The target is Modifier of suppressor tRNAs.

Target sequence: MNIQDRLQLLYTIEQAAFELVRKISDELPKGTKVRVREMNYFSGVIEEQVLTVNKVTYYESELSIQCESDDGLISYYGTDVDIEVIK

Starting minibinder sequence: SEPRVRYSYSGRSVTITESNARIVEAFLAALMAAPSLEEGRRRLSAIFEELEREAKPRDALGILIALSLALQQRTLSGDPEAAAEFEAHLRRQ

Predicted starting complex, target first:
């Protein structure tokens, strides 16, 4: 395949990614409670917190899940974070 | 926690599990080995169907982003006109 052919595959992959973000956003509407688990870099301990989803965005091949704590602190998460929806 | 692999190209990156990176590398090899655009499209459709069946949406997204960055690396390195064309496409989304 030449470069133009590979570009067509790239456009198709990016469109599929964009459609998946819409599906993820539908599953994480504003106000959704989530449990986030991540390793504390200094202690090595897995820390867990409950946050509220503000929004899900996708821009230039980057997913961002913006979450807010009860104290109003804002955090941003990508595809590699351990997030679980809570009822 | 499982080891992570970072895929990056042109200032964009994604970090995924090592297990998912092995999947990305298998998909990349299949696309790179396709002899024509028609075959490449067929293989890509099969990849999408497999991801829909087998992966949670966030895992599938991480795999697709990593696959895109890896294919960009293999396709756009050394071709600034193609790179600019692709970048303009991303901004339109």
């Amino acid at each position: 395949m030449n470069i133009q052919d590979r570009l067509q595959l790239l456009y198709t992959i990016e469109q599929a990614a964009f459609e998946l973000v819409r599906k993820i956003s539908d599953e994480l509407p504003k106000g959704t409670k989530v449990r986030v688990r991540e390793m504390n870099y200094f202690s090595g301990v897995i820390e867990e917190q409950v946050l509220t989803v503000n929004k899900v965005t996708y821009y230039e091949s980057e997913l961002s899940i913006q979450c807010e704590s009860d104290d109003g602190l804002i955090s941003y998460y990508g595809t590699d974070v351990d997030i679980e929806v809570i009822k | 926690s499982e080891p992570r692999v970072r895929y990056s190209y042109s200032g964009r990156s994604v970090t995924i599990t090592e297990s998912n990176a092995r999947i990305v590398e298998a998909f990349l090899a299949a696309l790179m080995a396709a002899p024509s655009l028609e075959e490449g499209r067929r293989r890509l459709s099969a990849i999408f169907e497999e991801l829909e069946r087998e992966a949670k949406p966030r895992d599938a997204l991480g795999i697709l982003i990593a696959l895109s960055l890896a294919l960009q690396q293999r396709t756009l390195s050394g071709d600034p006109e193609a790179a600019a064309e692709f970048e303009a496409h991303l901004r339109r989304q």

All structures and effects on binding described here are computed predictions, best read as plausible estimates rather than measurements.

The first variant makes two substitutions, T75E and H89L, in the starting binder, which serves as the reference until a variant improves on it. Thr75, in binder helix 3, rests against the target's Arg6, and His89, in helix 4, against the target's Tyr11. Computed binding stays about level, so neither substitution is kept. Glu75 forms a salt bridge with that arginine and Leu89 still meets the tyrosine, but contacts lost elsewhere may offset any benefit.

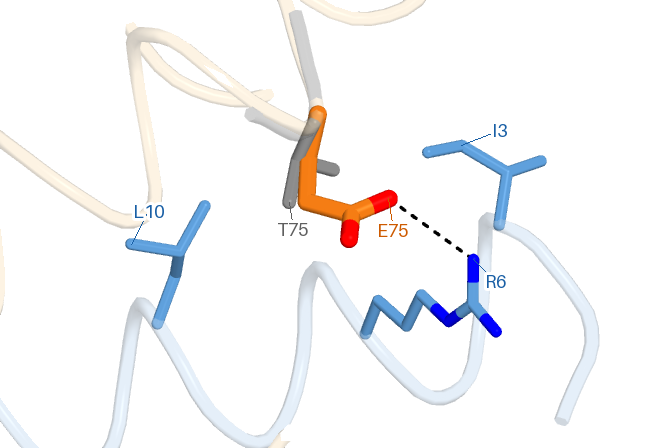
The T75E substitution, with the old side chain in gray, the new one in orange, and target residues Ile3, Arg6 and Leu10 in blue. In every panel, a dashed line is a polar contact in that particular model; only those that persist from model to model count as bonds in the text.

The next variant combines M32E, S36G and D79E. Met32 in binder helix 1 touches target Arg6, while in the binder's loops Ser36 grazes target Met1 and Asp79 lies against target Ile3. Predicted affinity hardly moves, and the reference stands. Glu32 pairs with the arginine's charge and the loop contacts remain similar, suggesting a roughly even trade of packing for a salt bridge.

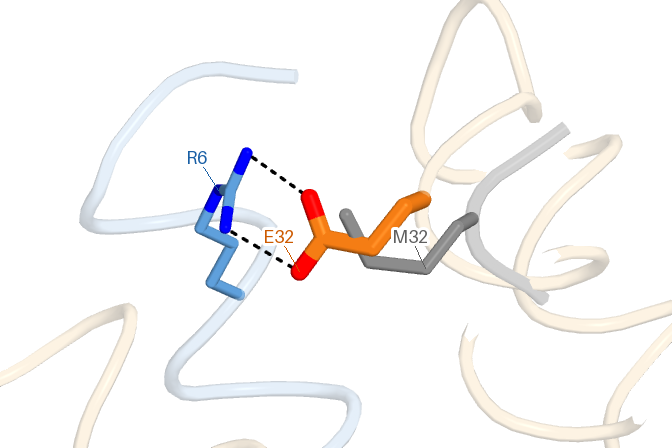
M32E beside target Arg6.

M32E is then joined by R41Q and T75S. The binder's Met32 and Thr75 both contact target Arg6, and Arg41, in helix 2, only brushes target Gln8 and Leu9. Computed binding goes up, and all three substitutions enter the reference. Gln41 settles against target Leu9 and Thr12 and hydrogen-bonds to the latter, while target Arg6 gains a salt bridge from Glu32 and a hydrogen bond from Ser75. Better-matched polar partners probably help, though no single substitution can be credited.

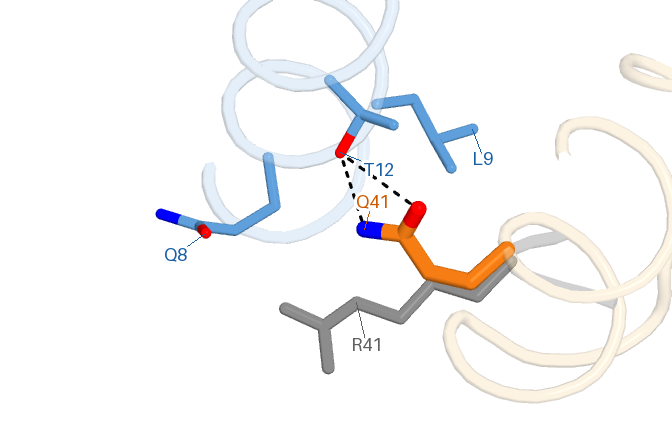
R41Q with target Gln8, Leu9 and Thr12.

Near the binder's C-terminus, H89L and Q93Y replace the histidine that contacts target Tyr11 and a glutamine that skims target Glu14 and Gln15. With predicted affinity essentially unchanged, both are dropped. Leu89 keeps the histidine's contact, and Tyr93 hydrogen-bonds to target Tyr11 and touches target Phe18. However, binder Phe86 loses its contact with Tyr11, which may cancel the gain.

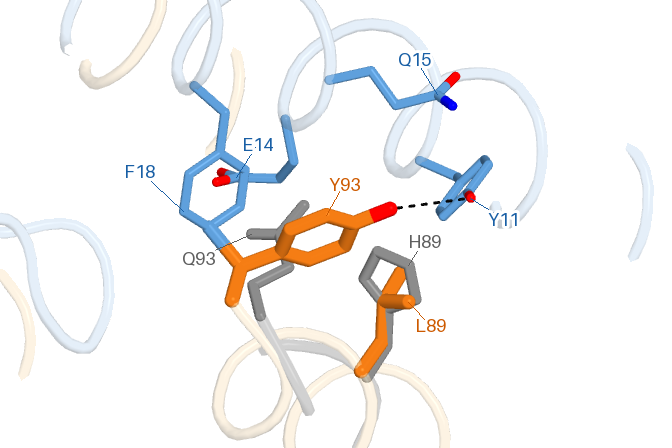
Q93Y and H89L with target Tyr11, Glu14, Gln15 and Phe18.

Another variant pairs S36G, at the serine just within reach of target Met1, with H89Y, at the histidine beside target Tyr11. Computed binding holds steady, and the reference is retained. Both new residues keep their predecessors' partners, so the larger ring at binder position 89 seems to add little.

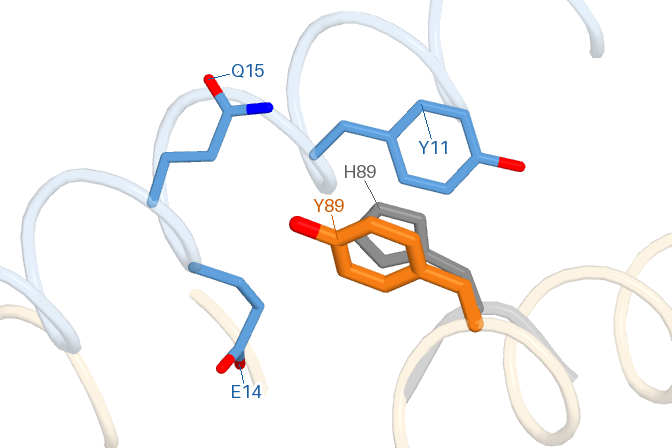
H89Y with target Tyr11, Glu14 and Gln15.

G62A adds a methyl group in binder helix 3, where Gly62 makes only glancing contact with target Thr79. Predicted affinity increases, and Ala62 is carried forward. The alanine now sits against the threonine, with no other change in contacts. It probably fills a small gap, and because alanine favors a helix more than glycine does, it may also steady this part of the binder.

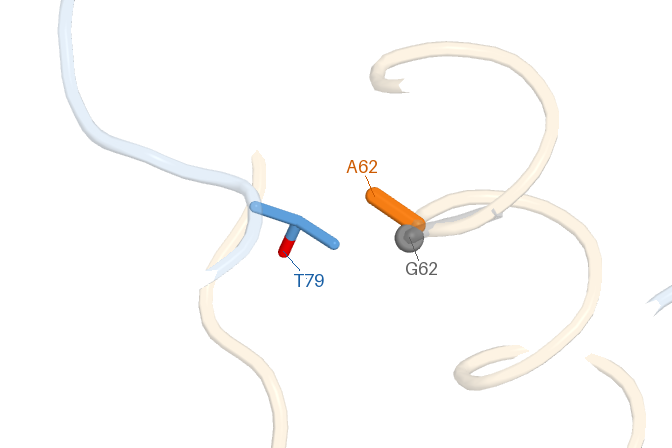
G62A beside target Thr79.

Q41Y, R58F and Q93V are tried together. Binder Gln41 contacts target Leu9 and hydrogen-bonds to target Thr12. Arg58, in binder helix 3, lies against target Ile24 and Ile83 and hydrogen-bonds to the backbone of target Val81 and Ile83, whereas binder Gln93 makes only faint contacts. Computed binding goes down, and the variant is discarded. Tyr41 keeps only target Leu9, Phe58 meets target Ile24, Leu28 and Ile65, and Val93 remains marginal. Losing the hydrogen bonds at positions 41 and 58 is a likely cause, since a phenyl ring, for one, cannot replace arginine as a donor, but the three effects cannot be separated.

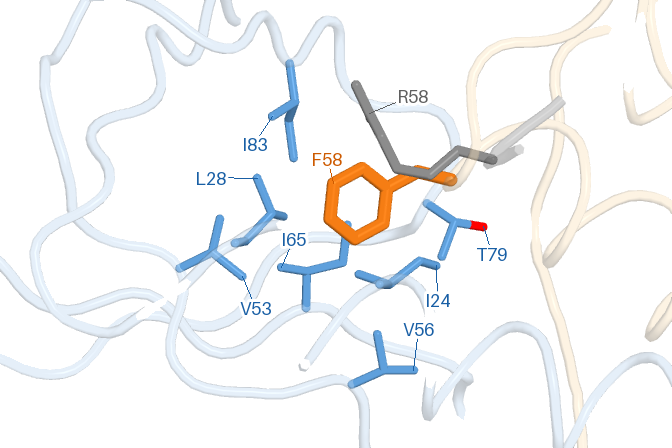
R58F with target residues including Ile24, Leu28, Ile65 and Ile83.

D79E alone lengthens a binder loop residue that now scarcely reaches target Ile3. There is no appreciable change in predicted affinity, so Asp79 stays. Glu79 makes fuller contact with the isoleucine, and binder Ala82 picks up target Leu7, but these additions are apparently too small to matter by themselves.

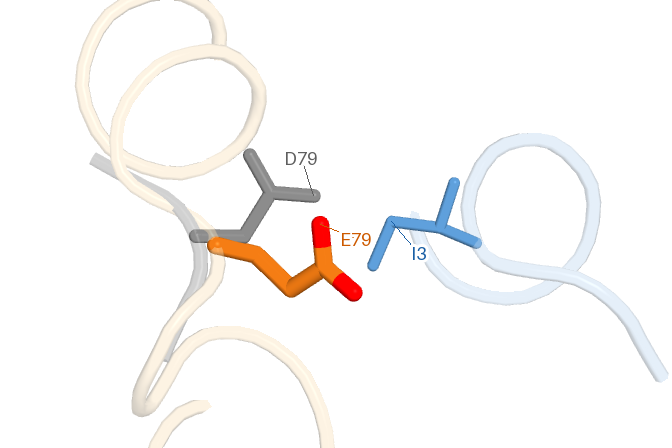
D79E beside target Ile3.

The same substitution, D79E, next accompanies L76F, which replaces a leucine in binder helix 3 that touches target Leu10. Predicted affinity increases, and the pair joins the reference. Phe76 spans target Ile3, Leu7 and Leu10, and Glu79 meets Ile3. Elsewhere, binder Glu52 gains a salt bridge to target Lys23, while binder Ser68 and Phe86 let go of target Glu14. Since D79E alone made no difference, the phenylalanine is the likely source of the gain, perhaps with help from Glu79. Its broad ring plausibly covers this hydrophobic patch better than leucine can.

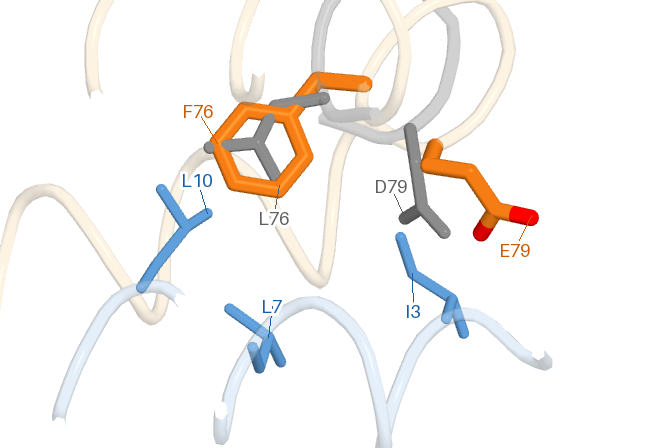
L76F and D79E with target Ile3, Leu7 and Leu10.

E32M and L44F alter the glutamate paired with target Arg6 and a leucine in binder helix 2 that contacts target Leu9, Thr12 and Ile13. Computed binding is much as before, and neither is adopted. Met32 leans on the arginine, again suggesting that this salt bridge is optional. Phe44 touches target Thr12, Ile13 and Ala16, but binder Gln41 and Phe48 lose packing against Thr12, so the extra bulk seems mainly to redistribute contacts.

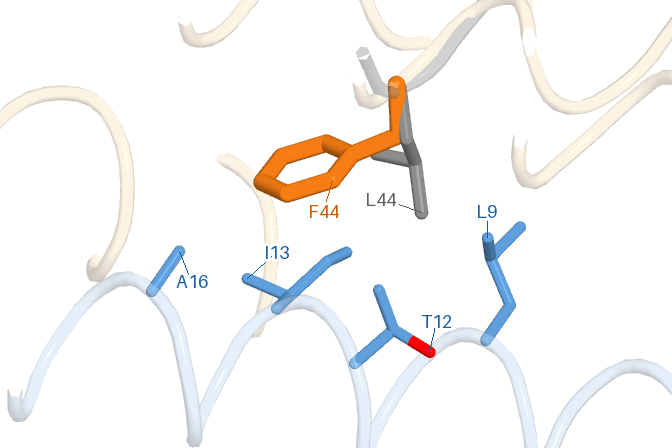
L44F with target Leu9, Thr12, Ile13 and Ala16.

In binder helix 3, L64V shortens a side chain that lies against target Ala16 and Leu20. Predicted affinity remains similar, leaving Leu64 in the reference. Val64 keeps target Leu20 and exchanges Ala16 for Ala17, which suggests that this nonpolar surface accepts more than one shape.

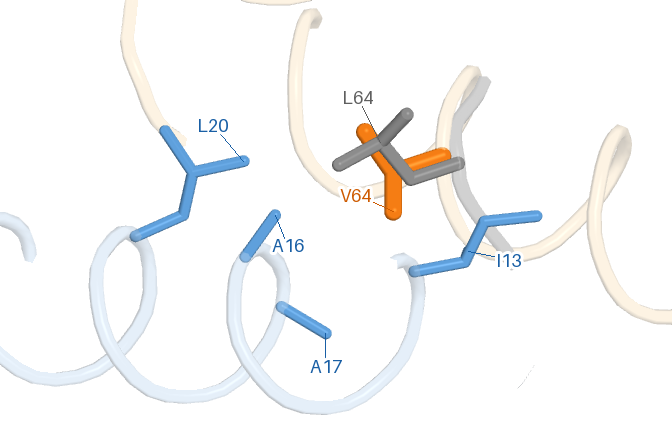
L64V with target Ile13, Ala16, Ala17 and Leu20.

R91L replaces an arginine in binder helix 4 that rests on target Glu60 and forms a salt bridge with it. Computed binding shows little response, and the substitution is not kept. Leu91 still touches the glutamate without pairing with its charge. The salt bridge may do little more than repay the cost of drawing both charges away from water.

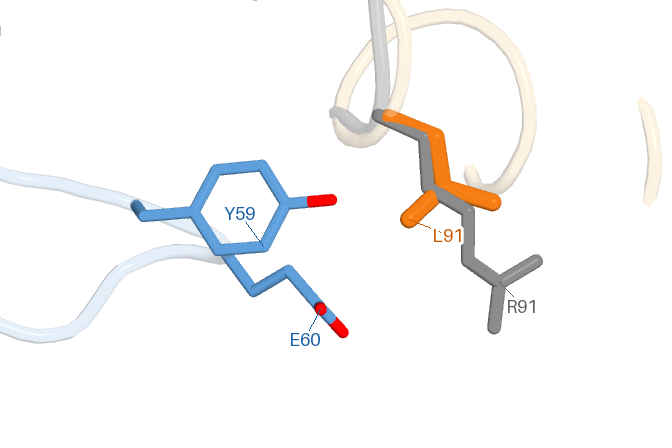
R91L with target Tyr59 and Glu60.

S36I and L64F enlarge the binder serine near target Met1 and the leucine facing target Ala16 and Leu20. The result is about the same predicted affinity, and the reference stays. Ile36 remains peripheral, while Phe64 adds target Ile13 to the leucine's partners. The ring may gain contact at other residues' expense, as binder Glu32 loses its salt bridge and Gln41 some of its packing.

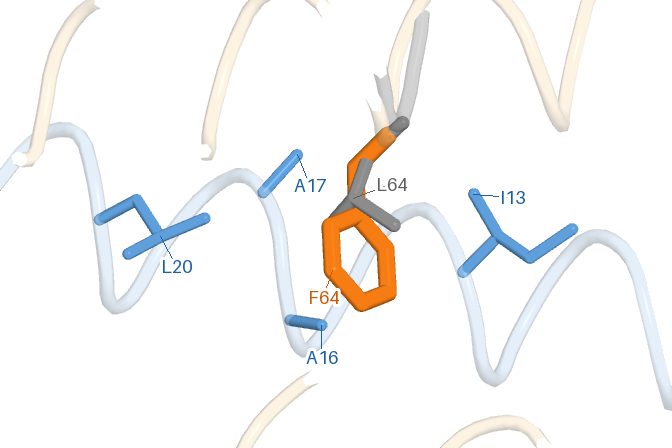
L64F with target Ile13, Ala16, Ala17 and Leu20.

E52D, P57Y and E85M fall in binder helices 2, 3 and 4. Glu52 pairs with target Lys23, Pro57 touches target Ile24, and Glu85 grazes target Tyr11. Computed binding is effectively unchanged, and none is retained. Asp52 preserves the salt bridge, Tyr57 spreads over target Leu20, Lys23, Ile24 and Glu27, and Met85 reaches target Leu7. The contacts do not explain why this wider coverage brings no gain.

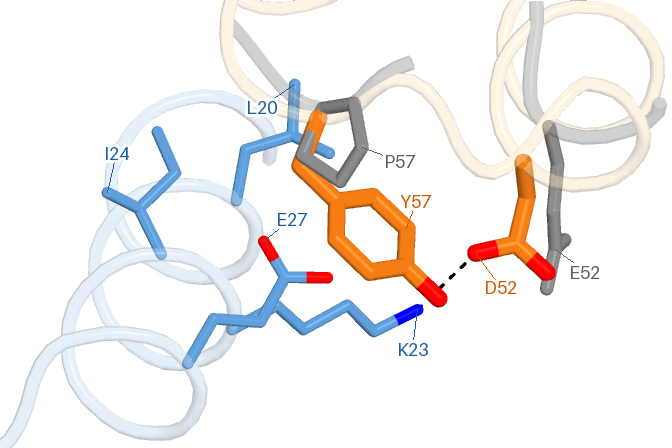
P57Y and E52D with target Leu20, Lys23, Ile24 and Glu27.

E32Q and H89N put amides in place of the binder glutamate paired with target Arg6 and the histidine against target Tyr11. Predicted affinity stays close to that of the reference, which is kept. Asn89 maintains the tyrosine contact, but Gln32 only brushes the arginine, and binder Arg12 loses its salt bridge and backbone hydrogen bond to target Glu60. These polar links therefore appear dispensable.

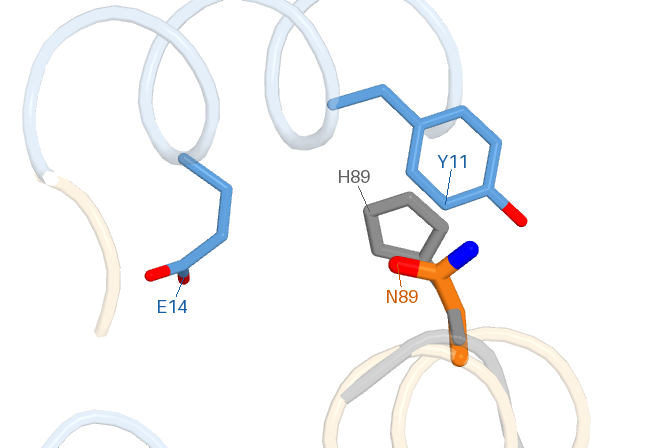
H89N with target Tyr11 and Glu14.

L31R and R74Y change two fringe residues of the binder, Leu31 in helix 1 near target Met1 and Arg74 in helix 3 near target Arg6. Computed binding scarcely shifts, and both are set aside. Arg31 finds no lasting partner. Tyr74 lies against target Arg6 and hydrogen-bonds to it, but binder Ser75 loses its own bond there, so one partner probably just replaces another.

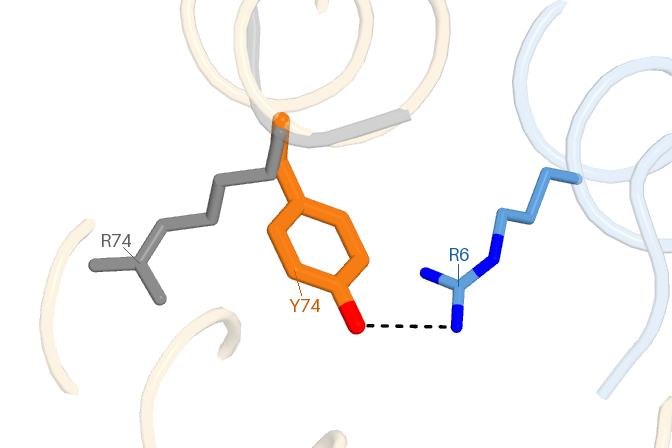
R74Y beside target Arg6.

F48V, combined with E85M, removes a ring in binder helix 2 that contacts target Thr12 and Ala16, along with the glutamate that skims target Tyr11. Predicted affinity is about equal, and the reference is unchanged. Val48 keeps only target Ala16, and Met85 again finds target Leu7. Either the ring contributes little or the methionine compensates for it.

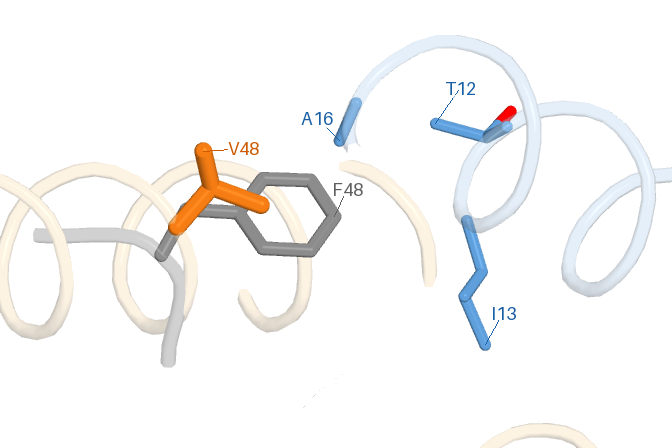
F48V with target Thr12, Ile13 and Ala16.

S36G and R74V trim binder residues that only just reach target Met1 and Arg6, respectively. Computed binding stays level, so neither is carried forward. Gly36 and Val74 are equally marginal, as might be expected of positions at the rim of the interface.

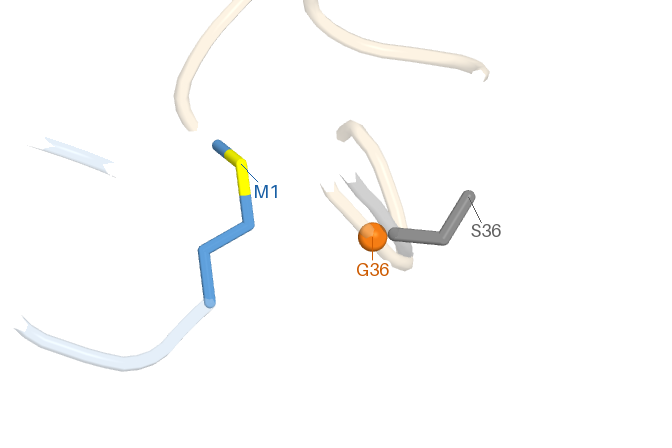
S36G beside target Met1.

L71Y places an aromatic ring in binder helix 3, where Leu71 contacts target Leu10. Predicted affinity changes little, and the leucine is retained. Tyr71 reaches target Arg6 and Leu9 as well as Leu10, but the cost of accommodating a larger, more polar group may balance the added contact.

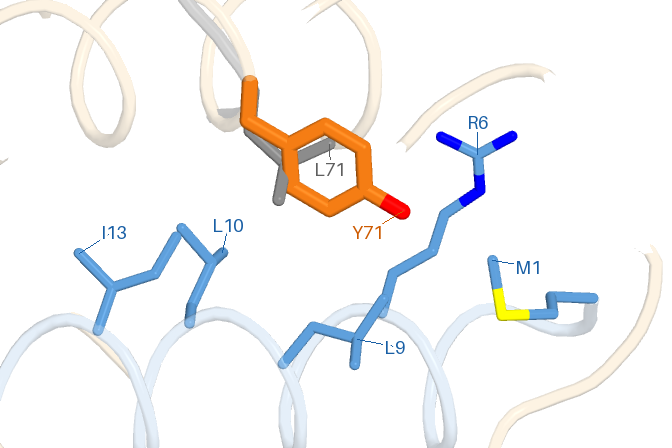
L71Y with target residues including Arg6, Leu9 and Leu10.

The best design is thus the reference established by L76F and D79E, which also carries M32E, R41Q, G62A and T75S. Its computed binding is far above that of the starting binder, and its interface is predicted with confidence.

Final sequence: SEPRVRYSYSGRSVTITESNARIVEAFLAALEAAPSLEEGQRRLSAIFEELEREAKPRDALAILIALSLALQQRSFSGEPEAAAEFEAHLRRQ

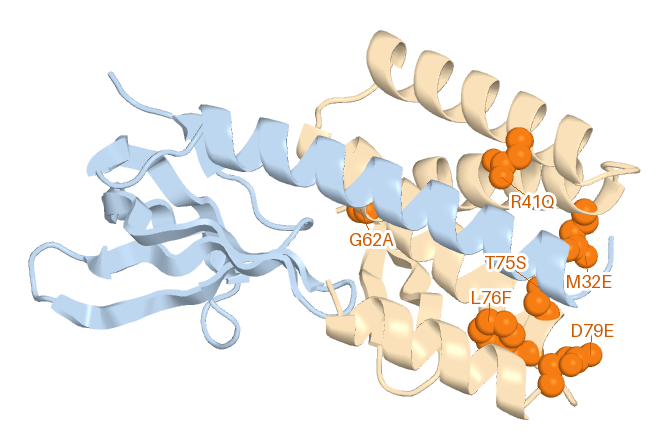
The final complex, with the target in pale blue, the binder in pale orange, and side chains that differ from the start as orange spheres.

The predictions favor a binder that covers the target's helical surface from Ile3 to Ile24 with nonpolar side chains. Binder Phe76 and Phe86 cover the patch around target Leu7 and Leu10, with an aromatic ring apparently preferred at position 76. Binder Leu37, Leu44 and Leu67 meet the stretch around target Leu9 and Ile13, and binder Leu61 nestles among target Ala17, Leu20, Val21 and Ile24, although positions 37, 61 and 67 are not varied here. At binder position 62, facing target Thr79, alanine is favored over glycine.

The predictions also favor well-placed hydrogen bonds: glutamine at binder position 41 for target Thr12, and arginine at 58 for the backbone of target Val81 and Ile83. Replacing these with aromatic residues is the main thing to avoid, although the evidence comes from one combined variant. Salt bridges to target Arg6 and Glu60 appear optional. Extra bulk at binder positions 44, 57, 64 and 71, or changes at 36, 74 and 89, bring no clear increase in predicted affinity, so touching more of the target is not in itself enough.